Recognition of FlgN by a nanobody

A protein surface built largely from helices poses a particular chemical problem. Much of its backbone is already hydrogen-bonded to itself and its exposed side chains are well served by water, so a partner has to repay every group it buries with a good fit in shape or chemistry. Here the surface belongs to the FlgN protein of Eubacteriales, and the partner is a nanobody (VHH) of 121 residues. All structures and binding effects described are computed, and none has been measured in a laboratory.

The target sequence is: MNEFQEAIQKMILLFRDLTAIESKMLEAAREKRIGLLENYMTKEQAFIMQLKALEREKDKAQTEAGYQKMSFREILEVLSEEKRGRFLPLFRELSREVQMFQETHEDLTMIVTVNLRQINKRLDGTEGYISRRV

The starting nanobody is: QVQLQESGGGLVQAGGSLRLSCAASRSISGLSSMNWYRQPPGMQRELVATIRNDGSTNYADSVKGRFTISRDRARNTVYLQMNSLKPEDTGVYYCNAVREALYGGDAFNYWGQGTQVTVSS

Co-folded model of the target and the binder:
Amino acid sequence: MNEFQEAIQKMILLFRDLTAIESKMLEAAREKRIGLLENYMTKEQAFIMQLKALEREKDKAQTEAGYQKMSFREILEVLSEEKRGRFLPLFRELSREVQMFQETHEDLTMIVTVNLRQINKRLDGTEGYISRRV
Amino acid sequence: QVQLQESGGGLVQAGGSLRLSCAASRSISGLSSMNWYRQPPGMQRELVATIRNDGSTNYADSVKGRFTISRDRARNTVYLQMNSLKPEDTGVYYCNAVREALYGGDAFNYWGQGTQVTVSS
């Protein structure tokens, strides 16, 4: 239970970091600073590896607490009122941070796709090579 | 945050048609569903039509065969084509979008401000 709470708290912080780095990537993409964008993408890979490890940590702690494969809503339904008072704010905070990340990531994906097409159309001799990659 | 804006409401005679539009401020591709609700005078808001991310649809029995929900992903817009309108269809029509939460949290719901539809006999 304590390990599960700690995993949720770590996930909140990690999604904040992911949103922050993707906001920087979004700015770089809007300014068409492709080299800077690629540098941020490389830094983001470390955060993505941390997320994968933390999801395994969360799943293990969730299982050891007796909530294997349960949704946050299902967990709240079986918690004592005291524990519900602690976990409800944490689940809500994590949900907000994940939503913020999802929205930022969707914006980033759209702008990168558009900017890559625009850049490729302005580059004459390399269009065939780039098209095969996308 | 997804912002939704409805348009296309108005006054129409029974038997007529209207098309409602709901424009989203962001891509709708990440949403699990988009929905039309209506609130008749003095009644609770009720679900009218659903379109899910996979394109499947569902309708309230009272409008089945007369109303059609559709979407244009390129314009981030959802439509409600309303045919063979009846006075009972009168009400405020609301656009609703749903985003499924990761890790099994509560879904996020986004609502427009509504557009009035009035069907005269």
């Amino acid at each position: 239970m304590n390990e599960f709470q700690e995993a949720i708290q770590k996930m909140i912080l990690l999604f904040r970091d992911l949103t922050a780095i993707e906001s920087k990537m979004l700015e770089a993409a809007r300014e068409k600073r492709i080299g800077l964008l690629e540098n941020y993408m490389t830094k983001e890979q470390a955060f993505i590896m941390q997320l994968k490890a933390l999801e395994r940590e969360k799943d293990k702690a969730q299982t050891e607490a007796g909530y294997q494969k349960m949704s946050f809503r299902e967990i709240l339904e079986v918690l004592s009122e005291e524990k519900r008072g602690r976990f409800l704010p944490l689940f809500r905070e994590l949900s907000r941070e994940v939503q913020m990340f999802q929205e930022t990531h969707e914006d980033l994906t759209m702008i990168v796709t558009v900017n890559l097409r625009q850049i490729n159309k302005r580059l004459d001799g390399t269009e065939g090579y780039i098209s095969r990659r996308v | 945050q997804v912002q939704l804006q409805e348009s296309g409401g108005g006054l129409v005679q029974a038997g007529g048609s209207l098309r409602l539009s709901c424009a989203a401020s962001r891509s709708i591709s990440g949403l699990s569903s988009m929905n039309w609700y209506r609130q008749p005078p003095g009644m609770q808001r009720e679900l009218v039509a659903t379109i899910r991310n996979d394109g499947s649809t569902n309708y309230a029995d009272s409008v089945k065969g007369r109303f059609t929900i559709s979407r244009d992903r390129a314009r981030n817009t959802v439509y409600l084509q309303m045919n063979s309108l009846k006075p009972e269809d009168t009400g405020v029509y609301y656009c609703n979008a749903v985003r499924e939460a990761l890790y099994g949290g509560d879904a996020f719901n986004y609502w427009g401000q509504g557009t009035q539809v009035t069907v005269s006999s």

Residues are numbered sequentially along each chain, without an antibody numbering scheme. Each variant is made from the baseline, the best design so far, and is compared with it. The first baseline is the starting nanobody, which cannot be placed on FlgN with any confidence.

If we introduce R99K, what we see is looser predicted binding. The change keeps a positive charge in the third binding loop, CDR3, but trades a broad guanidinium group for a compact amine. Neither design has a dependable pose, so contacts cannot explain the difference.

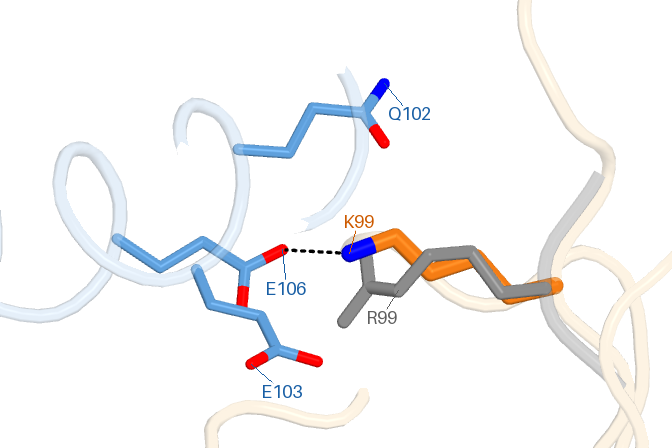
R99K beside target Gln102, Glu103 and Glu106, with the old side chain in gray, the new one in orange and target residues in blue. Here and below, any dashes link polar atoms that lie close in one sampled model; the text counts only contacts that most of the models share.

Computationally, the binder carrying R26K/R99N/Y110H binds unfavorably compared with the baseline. CDR1 keeps its charge at position 26, while CDR3 loses a charge and exchanges a phenol for a smaller imidazole. The placement stays uncertain, and the loss cannot be assigned to any one change.

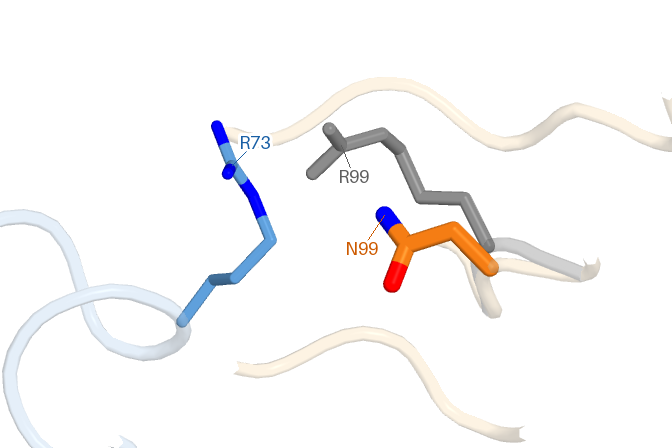
R99N near target Arg73, with the old binder superposed on the new pose.

The predicted outcome for R99E/Y103F/F108M, set against the baseline, is a loss. Within CDR3, this variant reverses a charge, removes a hydroxyl and replaces a ring with a flexible thioether chain. No reliable interface shows which of these matters.

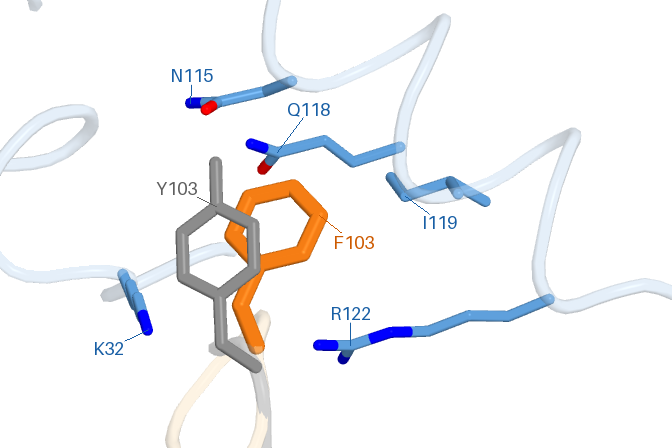
Y103F with target Lys32, Asn115, Gln118, Ile119 and Arg122, the old binder superposed on the new pose.

N53S seems, in the model, to hurt binding. It shortens a polar side chain in CDR2, but without a settled pose the cause is unknown. The starting sequence remains the baseline.

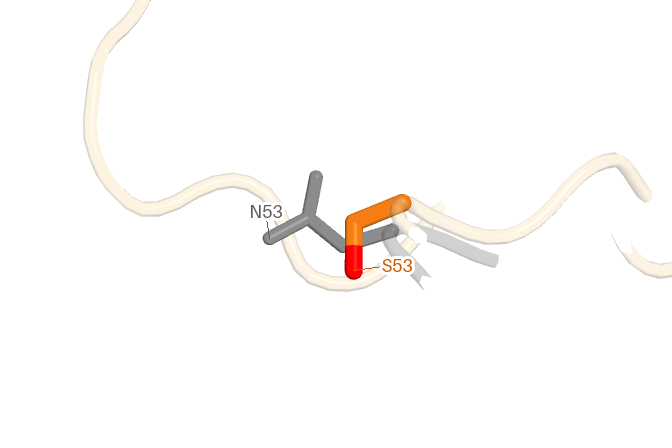
N53S, with no target residue near enough to draw.

Following L102I, the nanobody is predicted to bind more strongly. A well-defined complex now appears, with Ile102 of CDR3 resting against Val98 on a target helix. Leucine and isoleucine are equal in size, but isoleucine branches closer to the backbone, which may restrict the loop or fit this nonpolar spot better. L102I is carried forward as the new baseline.

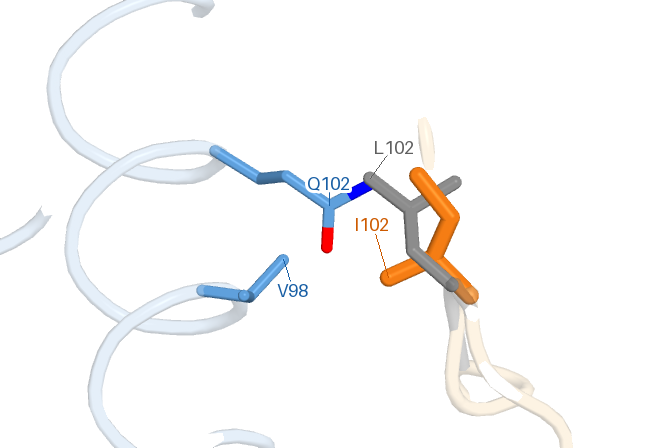
L102I beside target Val98 and Gln102.

The binder with R99K, made on this new background, is a far weaker predicted hit than the baseline. Binder Arg99 lies against target Gln99 and forms a salt bridge with target Glu106, whereas the lysine variant has no trustworthy placement. Since the charge is unchanged, arginine's reach or flat shape probably matters in this particular setting.

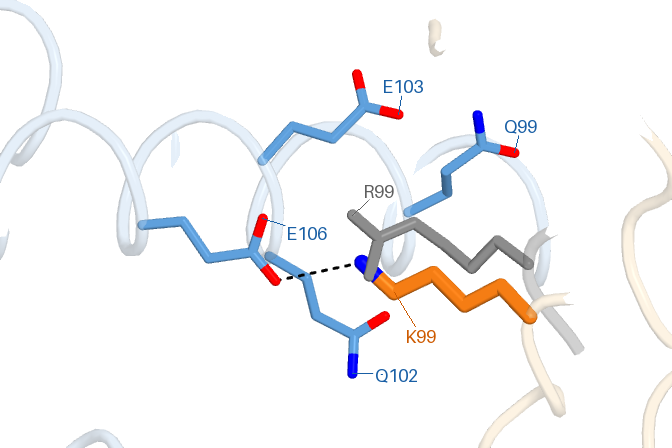
R99K with target Gln99, Gln102, Glu103 and Glu106.

If we introduce G30A/Y103M/Y110W, modelled binding becomes much looser. In the baseline, Gly30 of CDR1 only grazes target Glu106, but both CDR3 tyrosines are well engaged. Tyr103 sits among target Met11, Phe72, Leu94 and Val98, hydrogen-bonds to target Glu55 and pairs its backbone with that of Phe72. Tyr110 hydrogen-bonds to target Gln99 and Glu103. The variant lacks both hydroxyls and loses its defined pose, though the three changes cannot be separated.

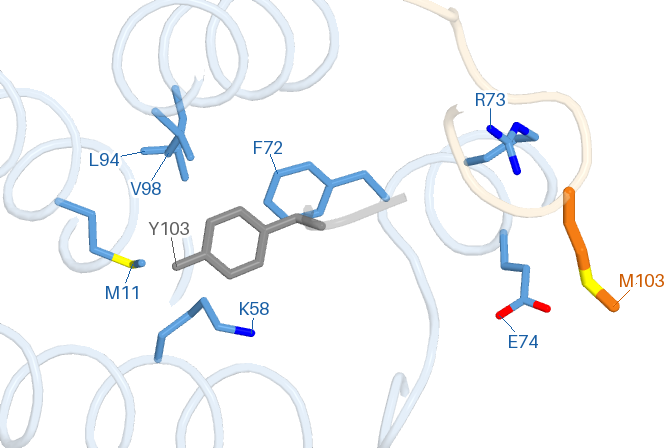
Y103M overlaid on the earlier pose, among target residues including Met11, Phe72, Leu94 and Val98.

Computationally, the binder carrying G30V alone compares very unfavorably with the baseline. A branched side chain replaces the glycine at the edge of target Glu106, and the complex is no longer well determined. Valine may crowd this arrangement of the interface, or deny CDR1 a conformation that the arrangement needs.

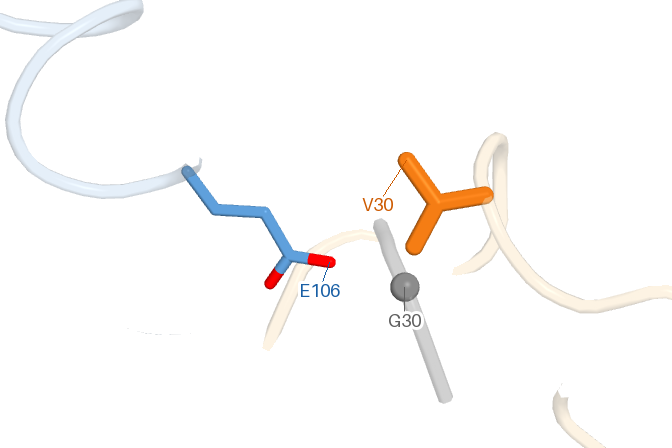
G30V beside target Glu106.

The predicted outcome for G30V/R99K/Y103I, relative to the baseline, is a large gain. The nanobody shifts on the target. Its Val30 now presses against target Glu106, and its Lys99 keeps the salt bridge to that glutamate while giving up arginine's contact with target Gln99. Binder Ile103 lacks the tyrosine's hydrogen bonds and its contacts with target Phe72 and Leu94, and fits against target Met11, Phe15, Glu55 and Val98.

The shift reaches unchanged residues too. Binder Arg26 moves its salt bridge from target Glu103 to Glu106 and gains a hydrogen bond to the Glu103 backbone, while the backbone of binder Glu100 finds target Gln102. Binder Ile102 leaves target Val98, and binder Gly104 loses its backbone bond to target Arg73.

G30V and R99K are each strongly unfavorable alone in the predictions, so their effects depend on context. Perhaps the smaller Ile103 lets the nanobody settle where valine and lysine both fit, but no variant isolates Y103I. All three changes join L102I in the baseline.

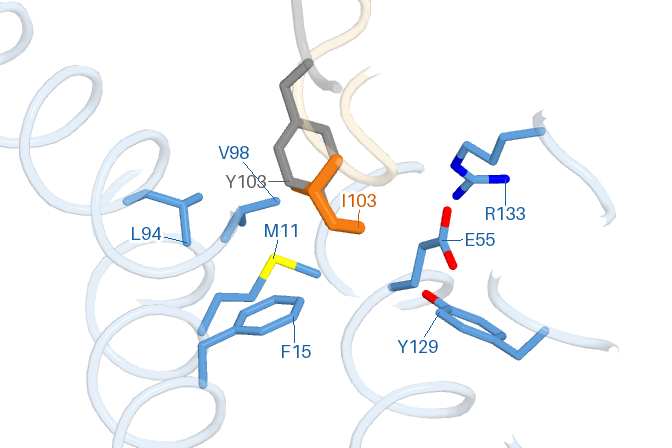
Y103I among target residues including Met11, Phe15, Glu55, Leu94 and Val98.

K99R/G105D/F108Y seems to hurt predicted binding badly. In the baseline's CDR3, Lys99 pairs with target Glu106, Gly105 brushes target Ser71 and Phe108 leans on target Gln99. The variant has no dependable pose. Arginine serves the earlier arrangement but need not suit the shifted one, and the added carboxylate or hydroxyl could equally be responsible.

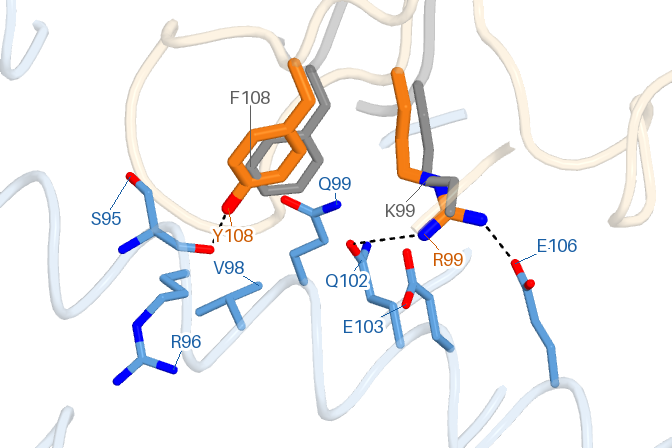
F108Y and K99R with target residues including Ser95, Val98, Gln99 and Glu106.

Following K99Q/G105Y/F108P, the nanobody is expected to bind far more weakly. Neutral glutamine cannot form the salt bridge to target Glu106, tyrosine adds bulk beside target Ser71, and proline removes the aromatic ring that meets target Gln99. Any of these could account for the loss of a defined complex.

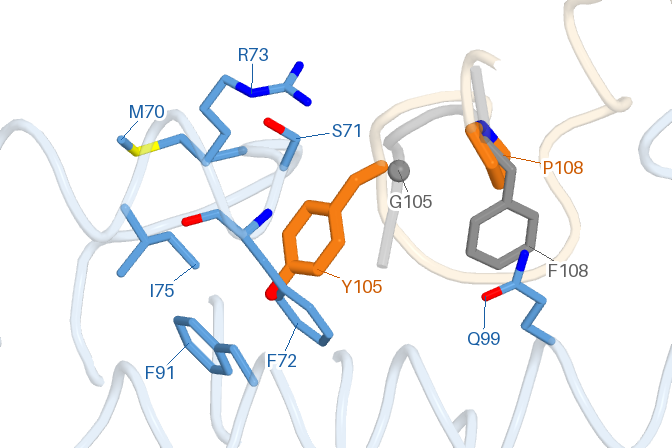
G105Y and F108P overlaid on the earlier pose, near target residues including Ser71, Phe72, Arg73 and Gln99.

The binder with Y110G is a much weaker computed hit than the baseline. Binder Tyr110 hydrogen-bonds to target Gln99, and with its side chain gone the placement becomes unreliable. This single change shows that the tyrosine matters, plausibly through that bond and because glycine leaves the end of CDR3 more flexible.

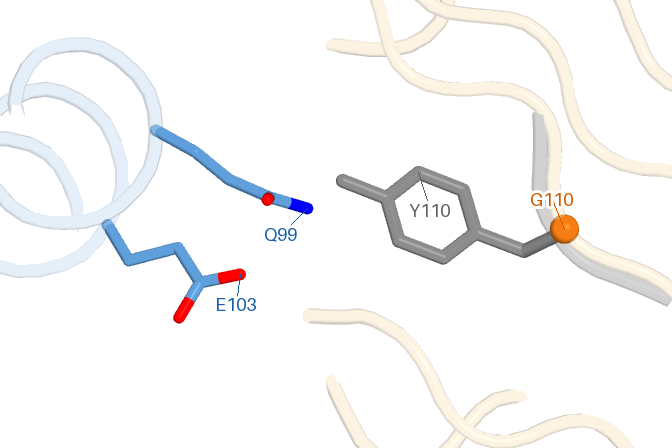
Y110G overlaid on the earlier pose, beside target Gln99 and Glu103.

If we introduce F108M, we see much looser predicted binding. The ring of binder Phe108 lies against target Gln99, while the methionine variant cannot be placed with confidence. Both residues are nonpolar, so hydrophobicity alone appears insufficient. A rigid, flat face may be what covers the glutamine or supports the loop.

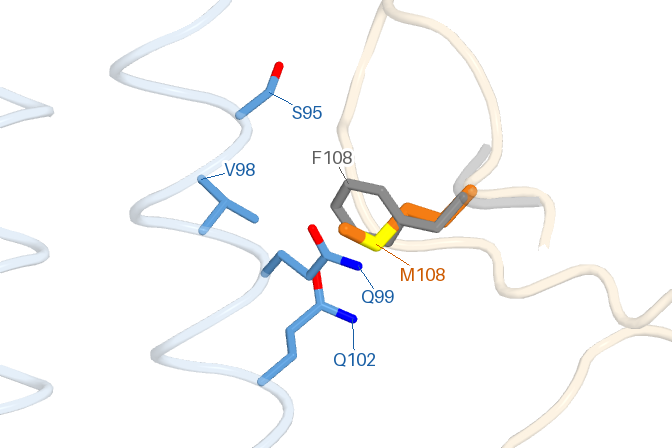
F108M overlaid on the earlier pose, with target Ser95, Val98, Gln99 and Gln102.

Computationally, the binder carrying V30R/G105F/F108A binds far less favorably than the baseline. Arginine might seem a natural partner for target Glu106, where binder Val30 rests, but it arrives with a large ring near target Ser71 and the removal of the ring at target Gln99. No clear pose survives. Given the result for F108M, losing Phe108 may be cause enough, which leaves the arginine's own effect open.

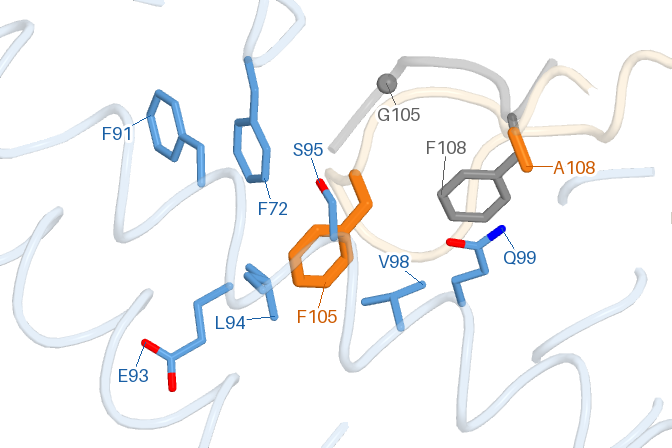
G105F and F108A overlaid on the earlier pose, with target residues including Phe72, Leu94, Val98 and Gln99.

The modelled outcome for K99R/G104A/F108Y, against the baseline, is a large loss. Binder Gly104 makes a backbone-to-backbone hydrogen bond with Phe72 in a target loop, and even a methyl group could disturb that geometry. However, K99R and F108Y, facing target Glu106 and Gln99, also occur together in an earlier variant that likewise loses its pose, so the alanine cannot be singled out.

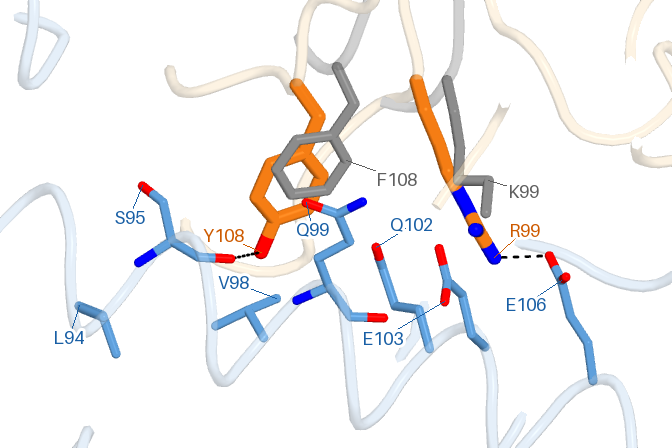
F108Y and K99R with target residues including Leu94, Gln99, Gln102 and Glu106.

V30D/G104D/D106T appears in the calculation to hurt binding severely. In the baseline, binder Asp106 hydrogen-bonds to target Ser71 and the backbone of target Arg73, and lies against that arginine in a salt bridge. Threonine cannot supply the charge. Meanwhile, binder Asp30 would bring a like charge to target Glu106, and Asp104 replaces the glycine paired with target Phe72. Each is a plausible cost, but the variant's placement is too uncertain to tell them apart.

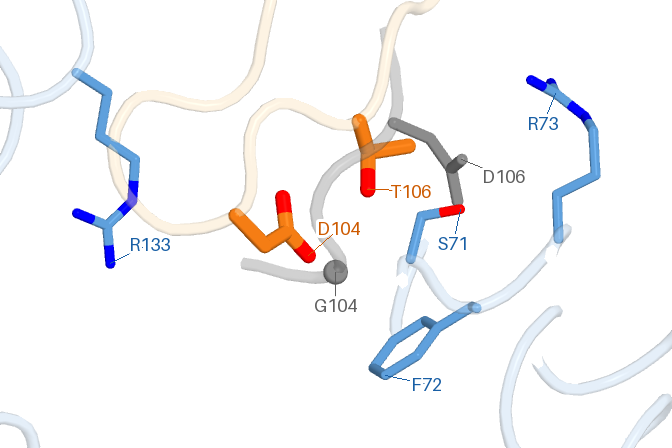
D106T and G104D overlaid on the earlier pose, near target Ser71, Phe72, Arg73 and Arg133.

Following E100P, the nanobody is predicted to bind more strongly than the baseline. Glu100 of CDR3 hydrogen-bonds to target Gln102 through its backbone, and Pro100 does the same, so this contact does not explain the gain. Proline may hold the loop nearer its bound shape, and removing a negative charge may help beside an acidic helix. The change is kept.

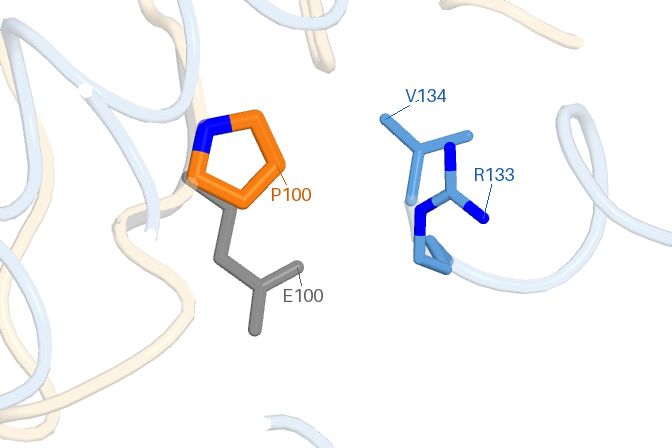
E100P with target Arg133 and Val134.

The best design overall carries G30V/R99K/E100P/L102I/Y103I. It has a confidently modelled interface and is predicted to bind far better than the starting nanobody.

Its sequence is: QVQLQESGGGLVQAGGSLRLSCAASRSISVLSSMNWYRQPPGMQRELVATIRNDGSTNYADSVKGRFTISRDRARNTVYLQMNSLKPEDTGVYYCNAVKPAIIGGDAFNYWGQGTQVTVSS

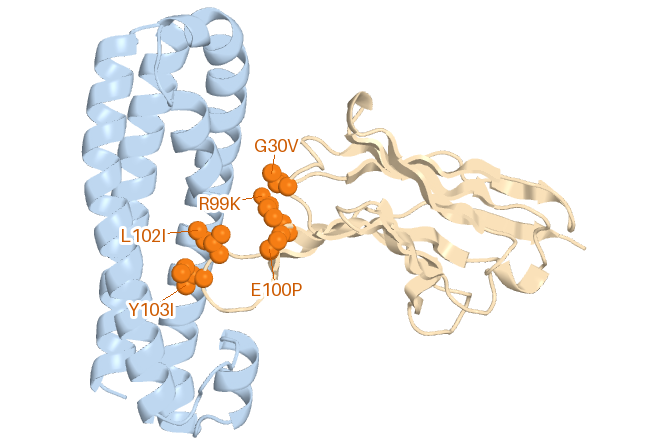
The whole final complex, with FlgN in pale blue, the nanobody in pale orange and the side chains that differ from the start as orange spheres.

On this target, the predictions favor a CDR3 with compact, branched nonpolar side chains at its center. Binder Ile102 meets target Phe15, Phe101 and Gln102, while binder Ile103 meets target Met11, Phe15, Glu55 and Val98. Proline is preferred to glutamate at binder position 100, whose backbone, like that of Ile102, bonds to target Gln102. Target Gln99 calls for aromatic partners, Phe108 for packing and Tyr110 for hydrogen bonding, and the importance of each is supported by a single change.

Around that center, the favored design matches charges and polar groups. Binder Arg26 forms salt bridges with target Glu106 and Asp107, Lys99 also pairs with Glu106, and Val30 lies against it. At the target's loop, binder Gly104 pairs with the Phe72 backbone, and binder Asp106 hydrogen-bonds to Ser71 and the Arg73 backbone.

The predictions argue against removing the rings at binder positions 108 and 110. Less certainly, because the evidence comes from combined changes, they disfavor side chains on Gly104 or Gly105, a charge at position 30, and loss of charge at binder positions 99 or 106. Val30 and Lys99 are favored only as a set with Ile103, so a change that is predicted to weaken binding alone can still belong in a better interface.